Target, the LTD domain of human lamin tail domain-containing protein 2: HWSPELLQSPTGLKIVAVSCREKFVRIFNPSQESTADLSGMVLKQLVRGFPERLYRFPPGTLLAPRHHVTVWGEATRSAKKPLRASSSREPVPLLSIRGCATLLLSPKGEVLSEHRIPR

Starting minibinder, 65 residues: MEEFELIVKGKKFKIKVRFLEEYDGSYYAYIFDEEGDLQIYRIDAKYSKEERREELRDFLEDLLN

In silico complex, binder last:
Amino acid sequence: HWSPELLQSPTGLKIVAVSCREKFVRIFNPSQESTADLSGMVLKQLVRGFPERLYRFPPGTLLAPRHHVTVWGEATRSAKKPLRASSSREPVPLLSIRGCATLLLSPKGEVLSEHRIPR
Amino acid sequence: MEEFELIVKGKKFKIKVRFLEEYDGSYYAYIFDEEGDLQIYRIDAKYSKEERREELRDFLEDLLN
């Protein structure tokens, strides 16, 4: 039998990294030949005691075989942008985040991949 | 759709910027590194062309630190 991770994703897409400090999520397409269409897929991030966070991939998001896509929050970089950077309220300090789960959902809401940050 | 390249810290990035008016009215930058890996960066619609390129350069400089 293969690893449970290979059995969990009908598309093969896998969340391979999540950084709460830098606020990114990285997804890998393990297919050797197939380009993945991520359009309309949703990243959902669940932090205990806080409202869920959602990111929806825009139309036309294609991920080549054996490549990664990284999704960044606009507020995850240095706060030195003097423009009209809207303030993104950090719900918890990064060092206190525990039990964070990140889900990749199909456009219809099916869970395609899950990544958990342990306590 | 705007396409251009940036060279940041010696690395080349191919960038495609689309305005998705009917989606959420924002710009989306699809940034490809030399290996073909993708970064997606959302930019508020109020940013000018020059501001968008500067924002992307700043982002890539942070990424490469």

The site includes a target strand running from His67 to Trp72, the neighbouring stretch from Tyr55 to Thr61, and a loop carrying Glu74 and Arg77. The binder's fourth strand pairs with that target strand, its helix lies against Trp72, and its Leu20, Tyr23 and Tyr28 gather around target Pro58. All structures and binding effects described here are computed, not measured. Each step alters the parent sequence, meaning the best design so far.

## Step 1

What does p.Ile40Leu + p.Lys46Tyr + p.Glu55Gln do? Binder Ile40, on the pairing strand, touches target Phe57 and Val69 and bonds to Thr70 through the backbone. Loop residue Lys46 has no lasting contact, and helical Glu55 grazes target Arg77 and Lys81.

Result: Predicted affinity is much higher, and this becomes the parent sequence. Leu40 keeps target Phe57 and Thr70 and extends the backbone pairing to Trp72, while binder Tyr30 engages target Thr61. Neither other new residue holds a contact, so leucine is the likeliest contributor, though it is not isolated here.

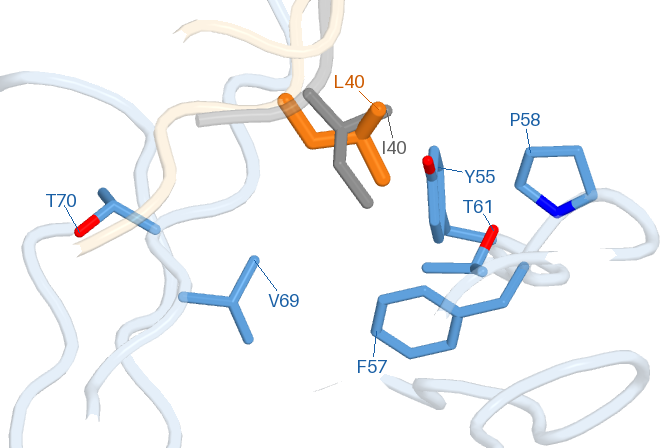
The p.Ile40Leu substitution near target Phe57, Val69 and Thr70, with the old side chain gray, the new one orange and target residues blue. Here and below, any dashes link polar atoms that lie close in one sampled model; a bond that most other predictions lack is treated as absent in the text.

## Step 2

What follows from p.Tyr28Gln? Tyr28, on the binder's third strand, rests against target Pro58.

Result: The substitution is predicted to impair binding greatly and is dropped. Gln28 hydrogen-bonds to target Tyr55 instead, and binder Tyr23 slips off target Pro58 and Pro59. An aromatic face probably covers proline better than a polar amide can.

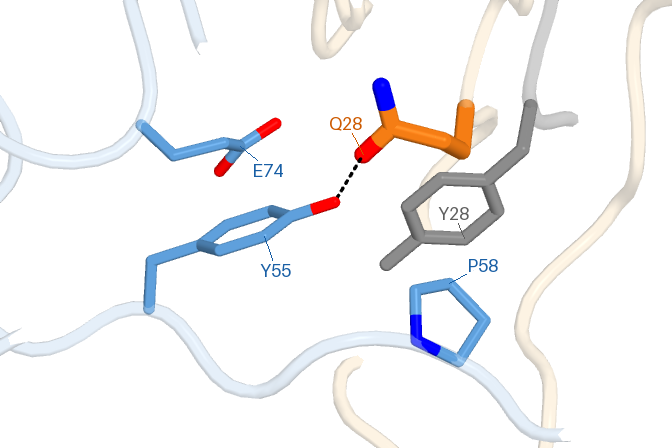
The p.Tyr28Gln substitution with target Tyr55, Pro58 and Glu74.

## Step 3

How does p.Asp62Gln fare? Asp62, on the binder's helix, only brushes target Thr76 and Arg77.

Result: Predicted affinity is lower, so Asp62 stays. Gln62 finds no regular partner. A negative charge near target Arg77 may help even without close contact.

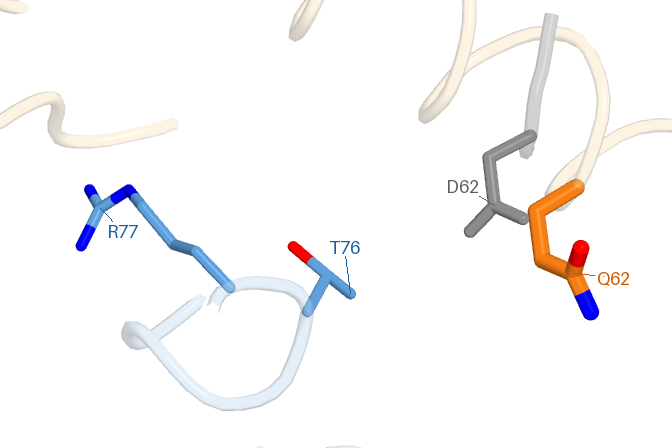
The p.Asp62Gln substitution beside target Thr76 and Arg77.

## Step 4

What about p.Ser26Asn + p.Tyr30Phe + p.Leu40Ile? On the binder's third strand, Ser26 has no lasting contact and Tyr30 hydrogen-bonds to target Thr61. Binder Leu40 touches target Phe57 and pairs with Thr70 and Trp72.

Result: Predicted affinity is much lower, and the parent sequence stands. Phe30 still touches target Thr61 but lacks the bonding hydroxyl. Ile40 meets target Phe57 and Val69 without the backbone bonds. Weaker strand pairing is a plausible cause, but the substitutions are not separated.

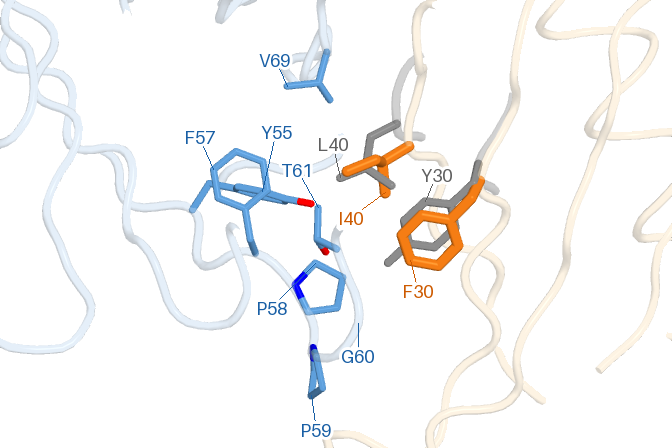
The p.Leu40Ile + p.Tyr30Phe substitutions with target Phe57, Thr61 and Val69.

## Step 5

What is the effect of p.Tyr23Glu? Tyr23, in a binder loop, covers target Pro58 and Pro59 and hydrogen-bonds to the Arg56 backbone.

Result: Predicted affinity is essentially unchanged, and Tyr23 stays. Glu23 hardly reaches the target, but binder Tyr28 gains target Tyr55 and binder Asp62 gains target Ser78, which may compensate.

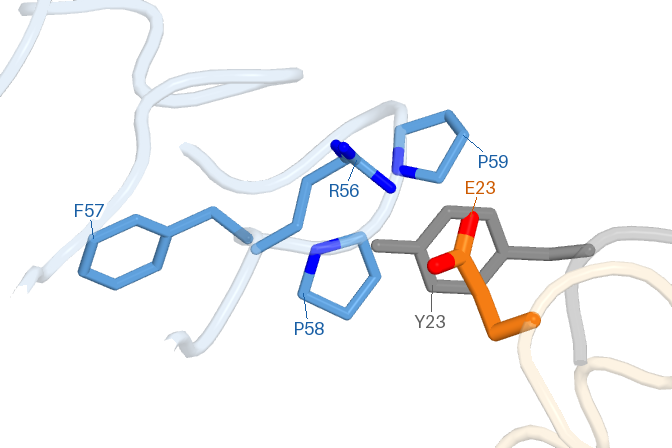
The p.Tyr23Glu substitution with target Arg56, Pro58 and Pro59.

## Step 6

What happens with p.Tyr28Gln + p.Tyr30Asp + p.Leu40Ile? The outgoing binder side chains touch target Pro58, Thr61 and Phe57, respectively.

Result: The set is predicted to impair binding severely and is discarded. The binder cannot be placed reliably, so its contacts are unknown. The outcome agrees with the large cost of p.Tyr28Gln alone.

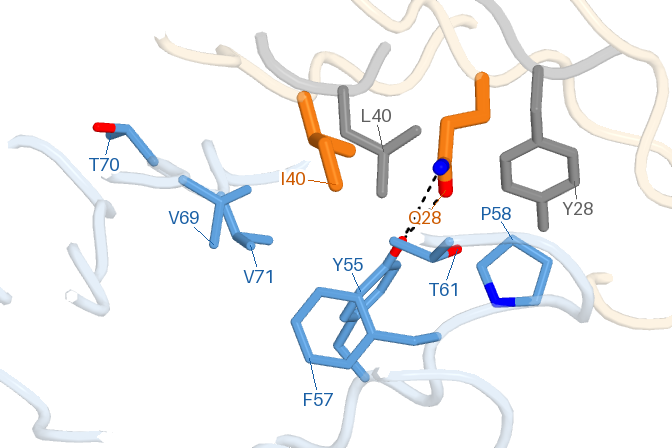
The p.Leu40Ile + p.Tyr28Gln substitutions with target Phe57, Pro58 and Val69.

## Step 7

How does p.Gly36Lys + p.Asp37Thr + p.Asn65Asp compare? On the binder's pairing strand, Gly36 skims target His67, and Asp37 touches target His68 and bonds to its backbone. The binder's terminal Asn65 has no regular partner.

Result: Predicted affinity is about the same, and none is kept. Lys36 lies against target His67 and pairs with the His68 backbone, while Thr37 makes only glancing contact and binder Glu35 loses its bond to His67. Gains and losses seem to cancel.

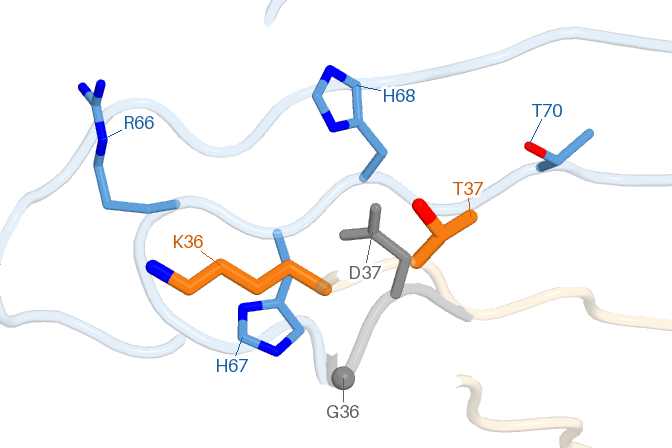
The p.Asp37Thr + p.Gly36Lys substitutions with target His67, His68 and Thr70.

## Step 8

What comes of p.Tyr28Lys + p.Gln39Leu + p.Leu40Ile? Binder Gln39, on the pairing strand, hydrogen-bonds to target Trp72, while Tyr28 and Leu40 cover target Pro58 and Phe57.

Result: Predicted affinity is far lower, so the parent sequence stays. No dependable bound arrangement emerges to explain why, although losing the ring at position 28 is again a suspect.

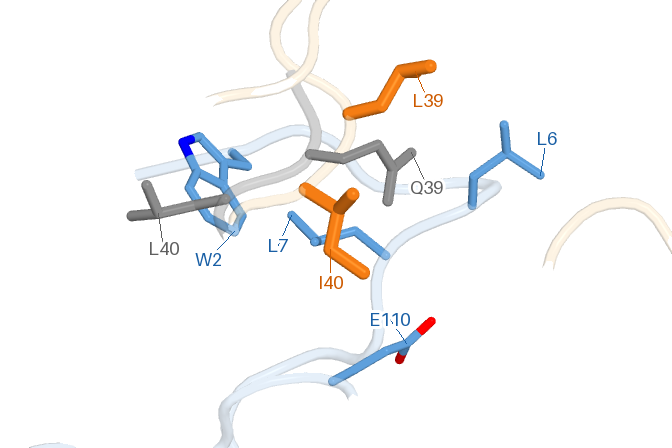
The p.Leu40Ile + p.Gln39Leu substitutions with target Trp2, Leu6 and Leu7, the old binder overlaid on the new pose.

## Step 9

What does p.Ser26Arg + p.Gln39His + p.Gln55Asp do? Of these binder residues, only Gln39 holds a contact, its hydrogen bond to target Trp72.

Result: The set is predicted to improve binding and enters the parent sequence. His39 keeps the bond and also presses against Trp72, Asp55 forms a salt bridge with target Arg77, and Arg26 has no lasting contact. A polar ring plausibly suits tryptophan by both bonding and packing, but no single substitution can be credited.

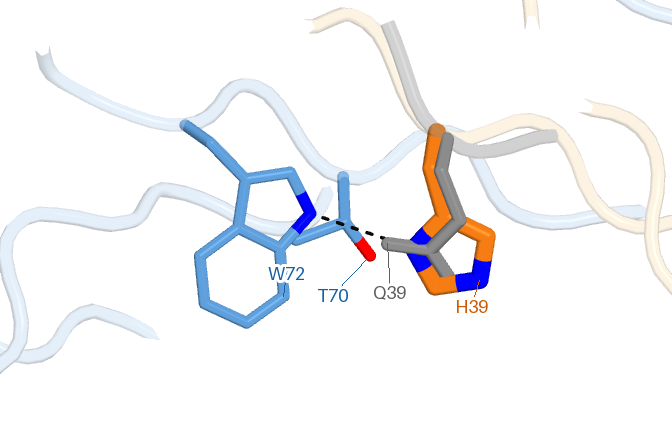
The p.Gln39His substitution with target Thr70 and Trp72.

## Step 10

What does p.Leu40Ile do alone? Binder Leu40 now sits among target Phe57, Val69 and Val71, pairing with Thr70 and Trp72.

Result: Predicted affinity is lower, and leucine stays. Ile40 keeps the backbone bonds but misses target Val71, and binder Tyr30 loses its bond to target Thr61. Isoleucine branches closer to the backbone, a shape that probably fits this hydrophobic patch less well.

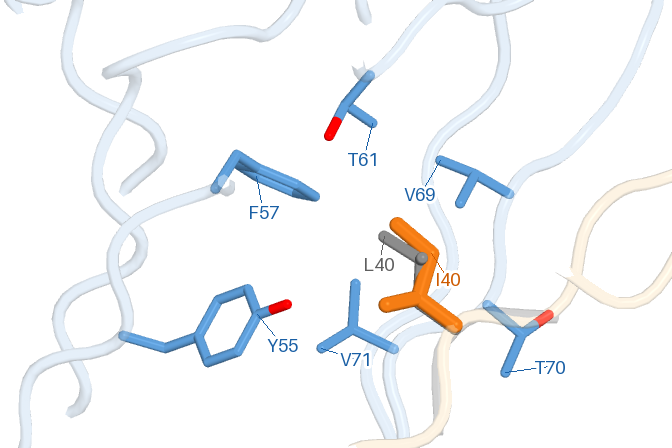
The p.Leu40Ile substitution with target Phe57, Val69 and Val71.

## Step 11

How does p.Gly36His + p.Asp44His + p.Phe59Glu fare? Binder Gly36 grazes target His67, loop residue Asp44 has no regular partner, and helical Phe59 leans on target Trp72.

Result: The set is predicted to impair binding greatly and is dropped. The binder's placement is uncertain. Putting a charge where an aromatic ring covered tryptophan may be costly, though that change is not tested alone.

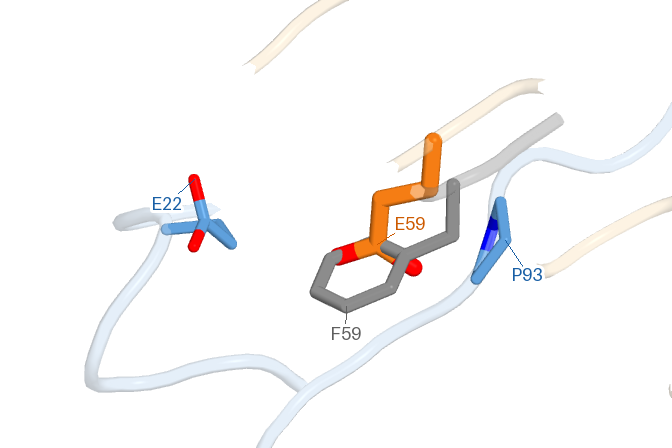
The p.Phe59Glu substitution with target Glu22 and Pro93, the old binder overlaid on the new pose.

## Step 12

What follows from p.Arg18Tyr? Arg18, on the binder's second strand, hydrogen-bonds to the backbone of target Pro59.

Result: Predicted affinity is lower, so Arg18 remains. Tyr18 makes no lasting contact, and binder Leu40 leaves target Val69 and Val71. Arginine's long, flexible side chain probably reaches a carbonyl that tyrosine cannot.

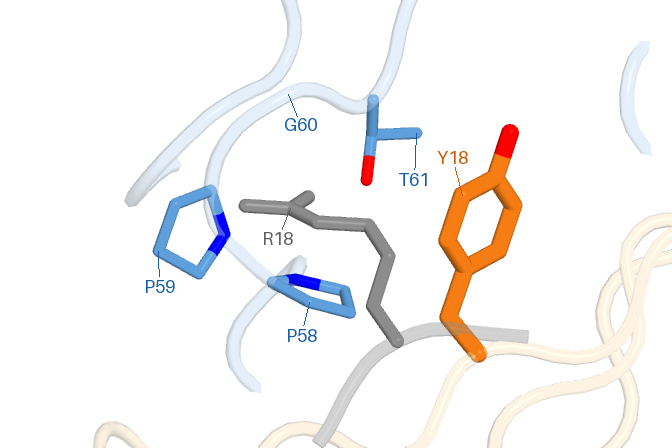
The p.Arg18Tyr substitution with target Pro58, Pro59 and Gly60.

## Step 13

What about p.Arg18Tyr + p.Arg26Asn + p.Asp58Lys? Binder Arg18 bonds to target Pro59, while binder Arg26 and helical Asp58 have no regular partners.

Result: Predicted affinity is much lower, and the set is discarded. The binder shifts, the Pro59 bond disappears, and binder Arg42 comes close to the like-charged target Arg77. The drop exceeds that from p.Arg18Tyr alone, perhaps because of this repulsion or the charge reversal on the helix.

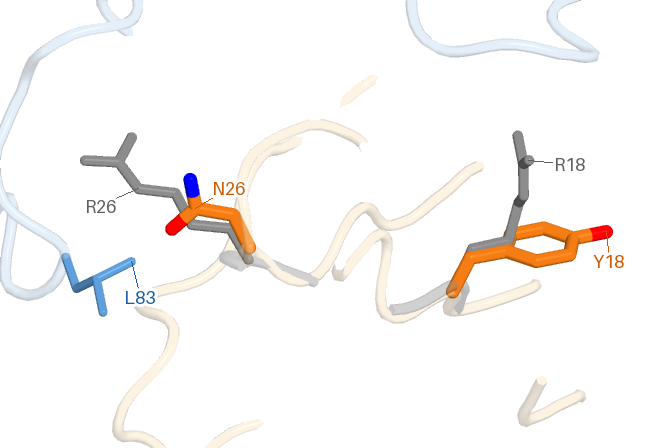
The p.Arg18Tyr + p.Arg26Asn substitutions with target Leu83, the old binder overlaid on the new pose.

## Step 14

What happens with p.Tyr30Thr + p.His39Leu + p.Leu40Asp? Binder Tyr30 engages target Thr61, His39 engages target Trp72, and Leu40 occupies the patch around target Phe57.

Result: The set is predicted to impair binding severely, and the parent sequence stands. No trustworthy placement is found. Aspartate in a hydrophobic patch is a likely liability, but the other substitutions may contribute.

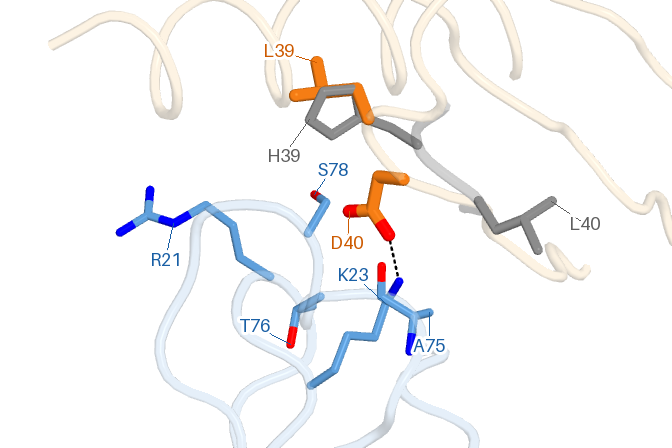
The p.Leu40Asp + p.His39Leu substitutions with target Arg21, Lys23 and Thr76, the old binder overlaid on the new pose.

## Step 15

What is the effect of p.Tyr30Asn? Binder Tyr30 both touches and hydrogen-bonds to target Thr61.

Result: Predicted affinity hardly moves, and Tyr30 stays. Asn30 only brushes Thr61, while binder Arg26 and Leu40 gain target Glu74 and Tyr55, respectively. The tyrosine's contacts appear dispensable here.

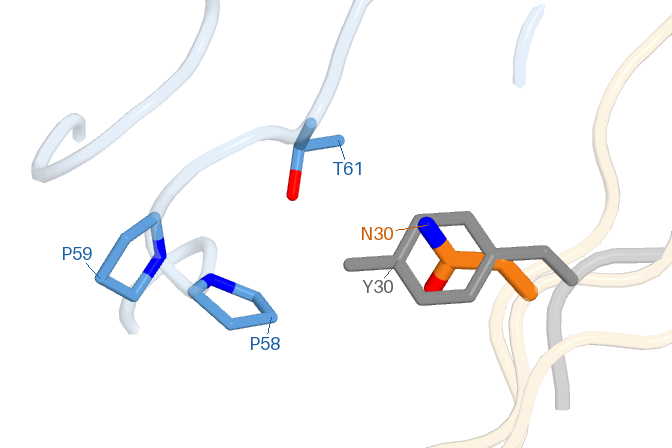
The p.Tyr30Asn substitution with target Pro58, Pro59 and Thr61.

## Step 16

How does p.Asp55Glu compare? Asp55, on the binder's helix, lies against target Arg77 in a salt bridge.

Result: Predicted affinity is slightly higher, and the substitution is kept, restoring the starting residue. Glu55 loses the bridge and merely grazes target Ala75, while binder Tyr23 regains target Pro58. These contacts do not clearly explain the gain, but the bridge seems unnecessary.

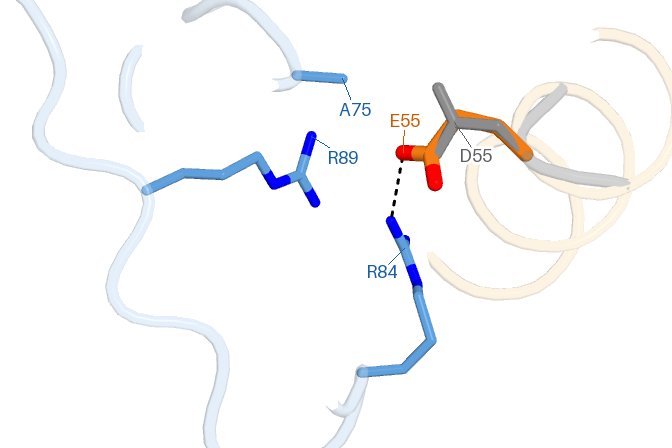
The p.Asp55Glu substitution with target Ala75, Arg84 and Arg89, the old binder overlaid on the new pose.

## The resulting design

The best design overall is: MEEFELIVKGKKFKIKVRFLEEYDGRYYAYIFDEEGDLHLYRIDAYYSKEERREELRDFLEDLLN

It differs from the start by p.Ser26Arg + p.Gln39His + p.Ile40Leu + p.Lys46Tyr. Its predicted affinity is much higher, and its interface is modelled with confidence.

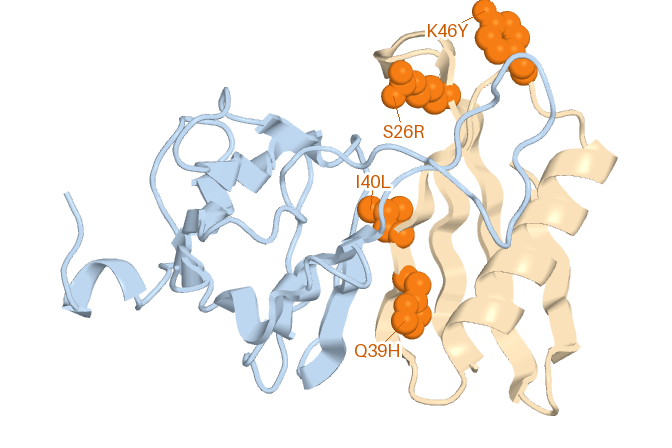
The whole final complex, with the target pale blue, the binder pale orange and side chains that differ from the start as orange spheres.

## What does this target want from a binder?

The predictions favor a strand that pairs with the backbone of target His68, Thr70 and Trp72 through binder positions 38 and 40. At 40, facing target Phe57, leucine is preferred to isoleucine. On one flank, they favor an aromatic ring at binder position 28 against target Pro58 and a long hydrogen-bond donor, Arg18, for the backbone of target Pro59. On the other, binder His39, Phe59 and Leu63 surround target Trp72 with rings and hydrophobic surface, although none is tested alone. An acidic residue at binder position 62 is favored near target Arg77.

Binder positions 23 and 30 look more forgiving, accepting glutamate and asparagine, respectively. The predictions argue against replacing Tyr28 with a flexible polar side chain. Less certainly, since the evidence comes from combined substitutions, they also disfavor charges at binder positions 40 and 59 and added positive charge near target Arg77.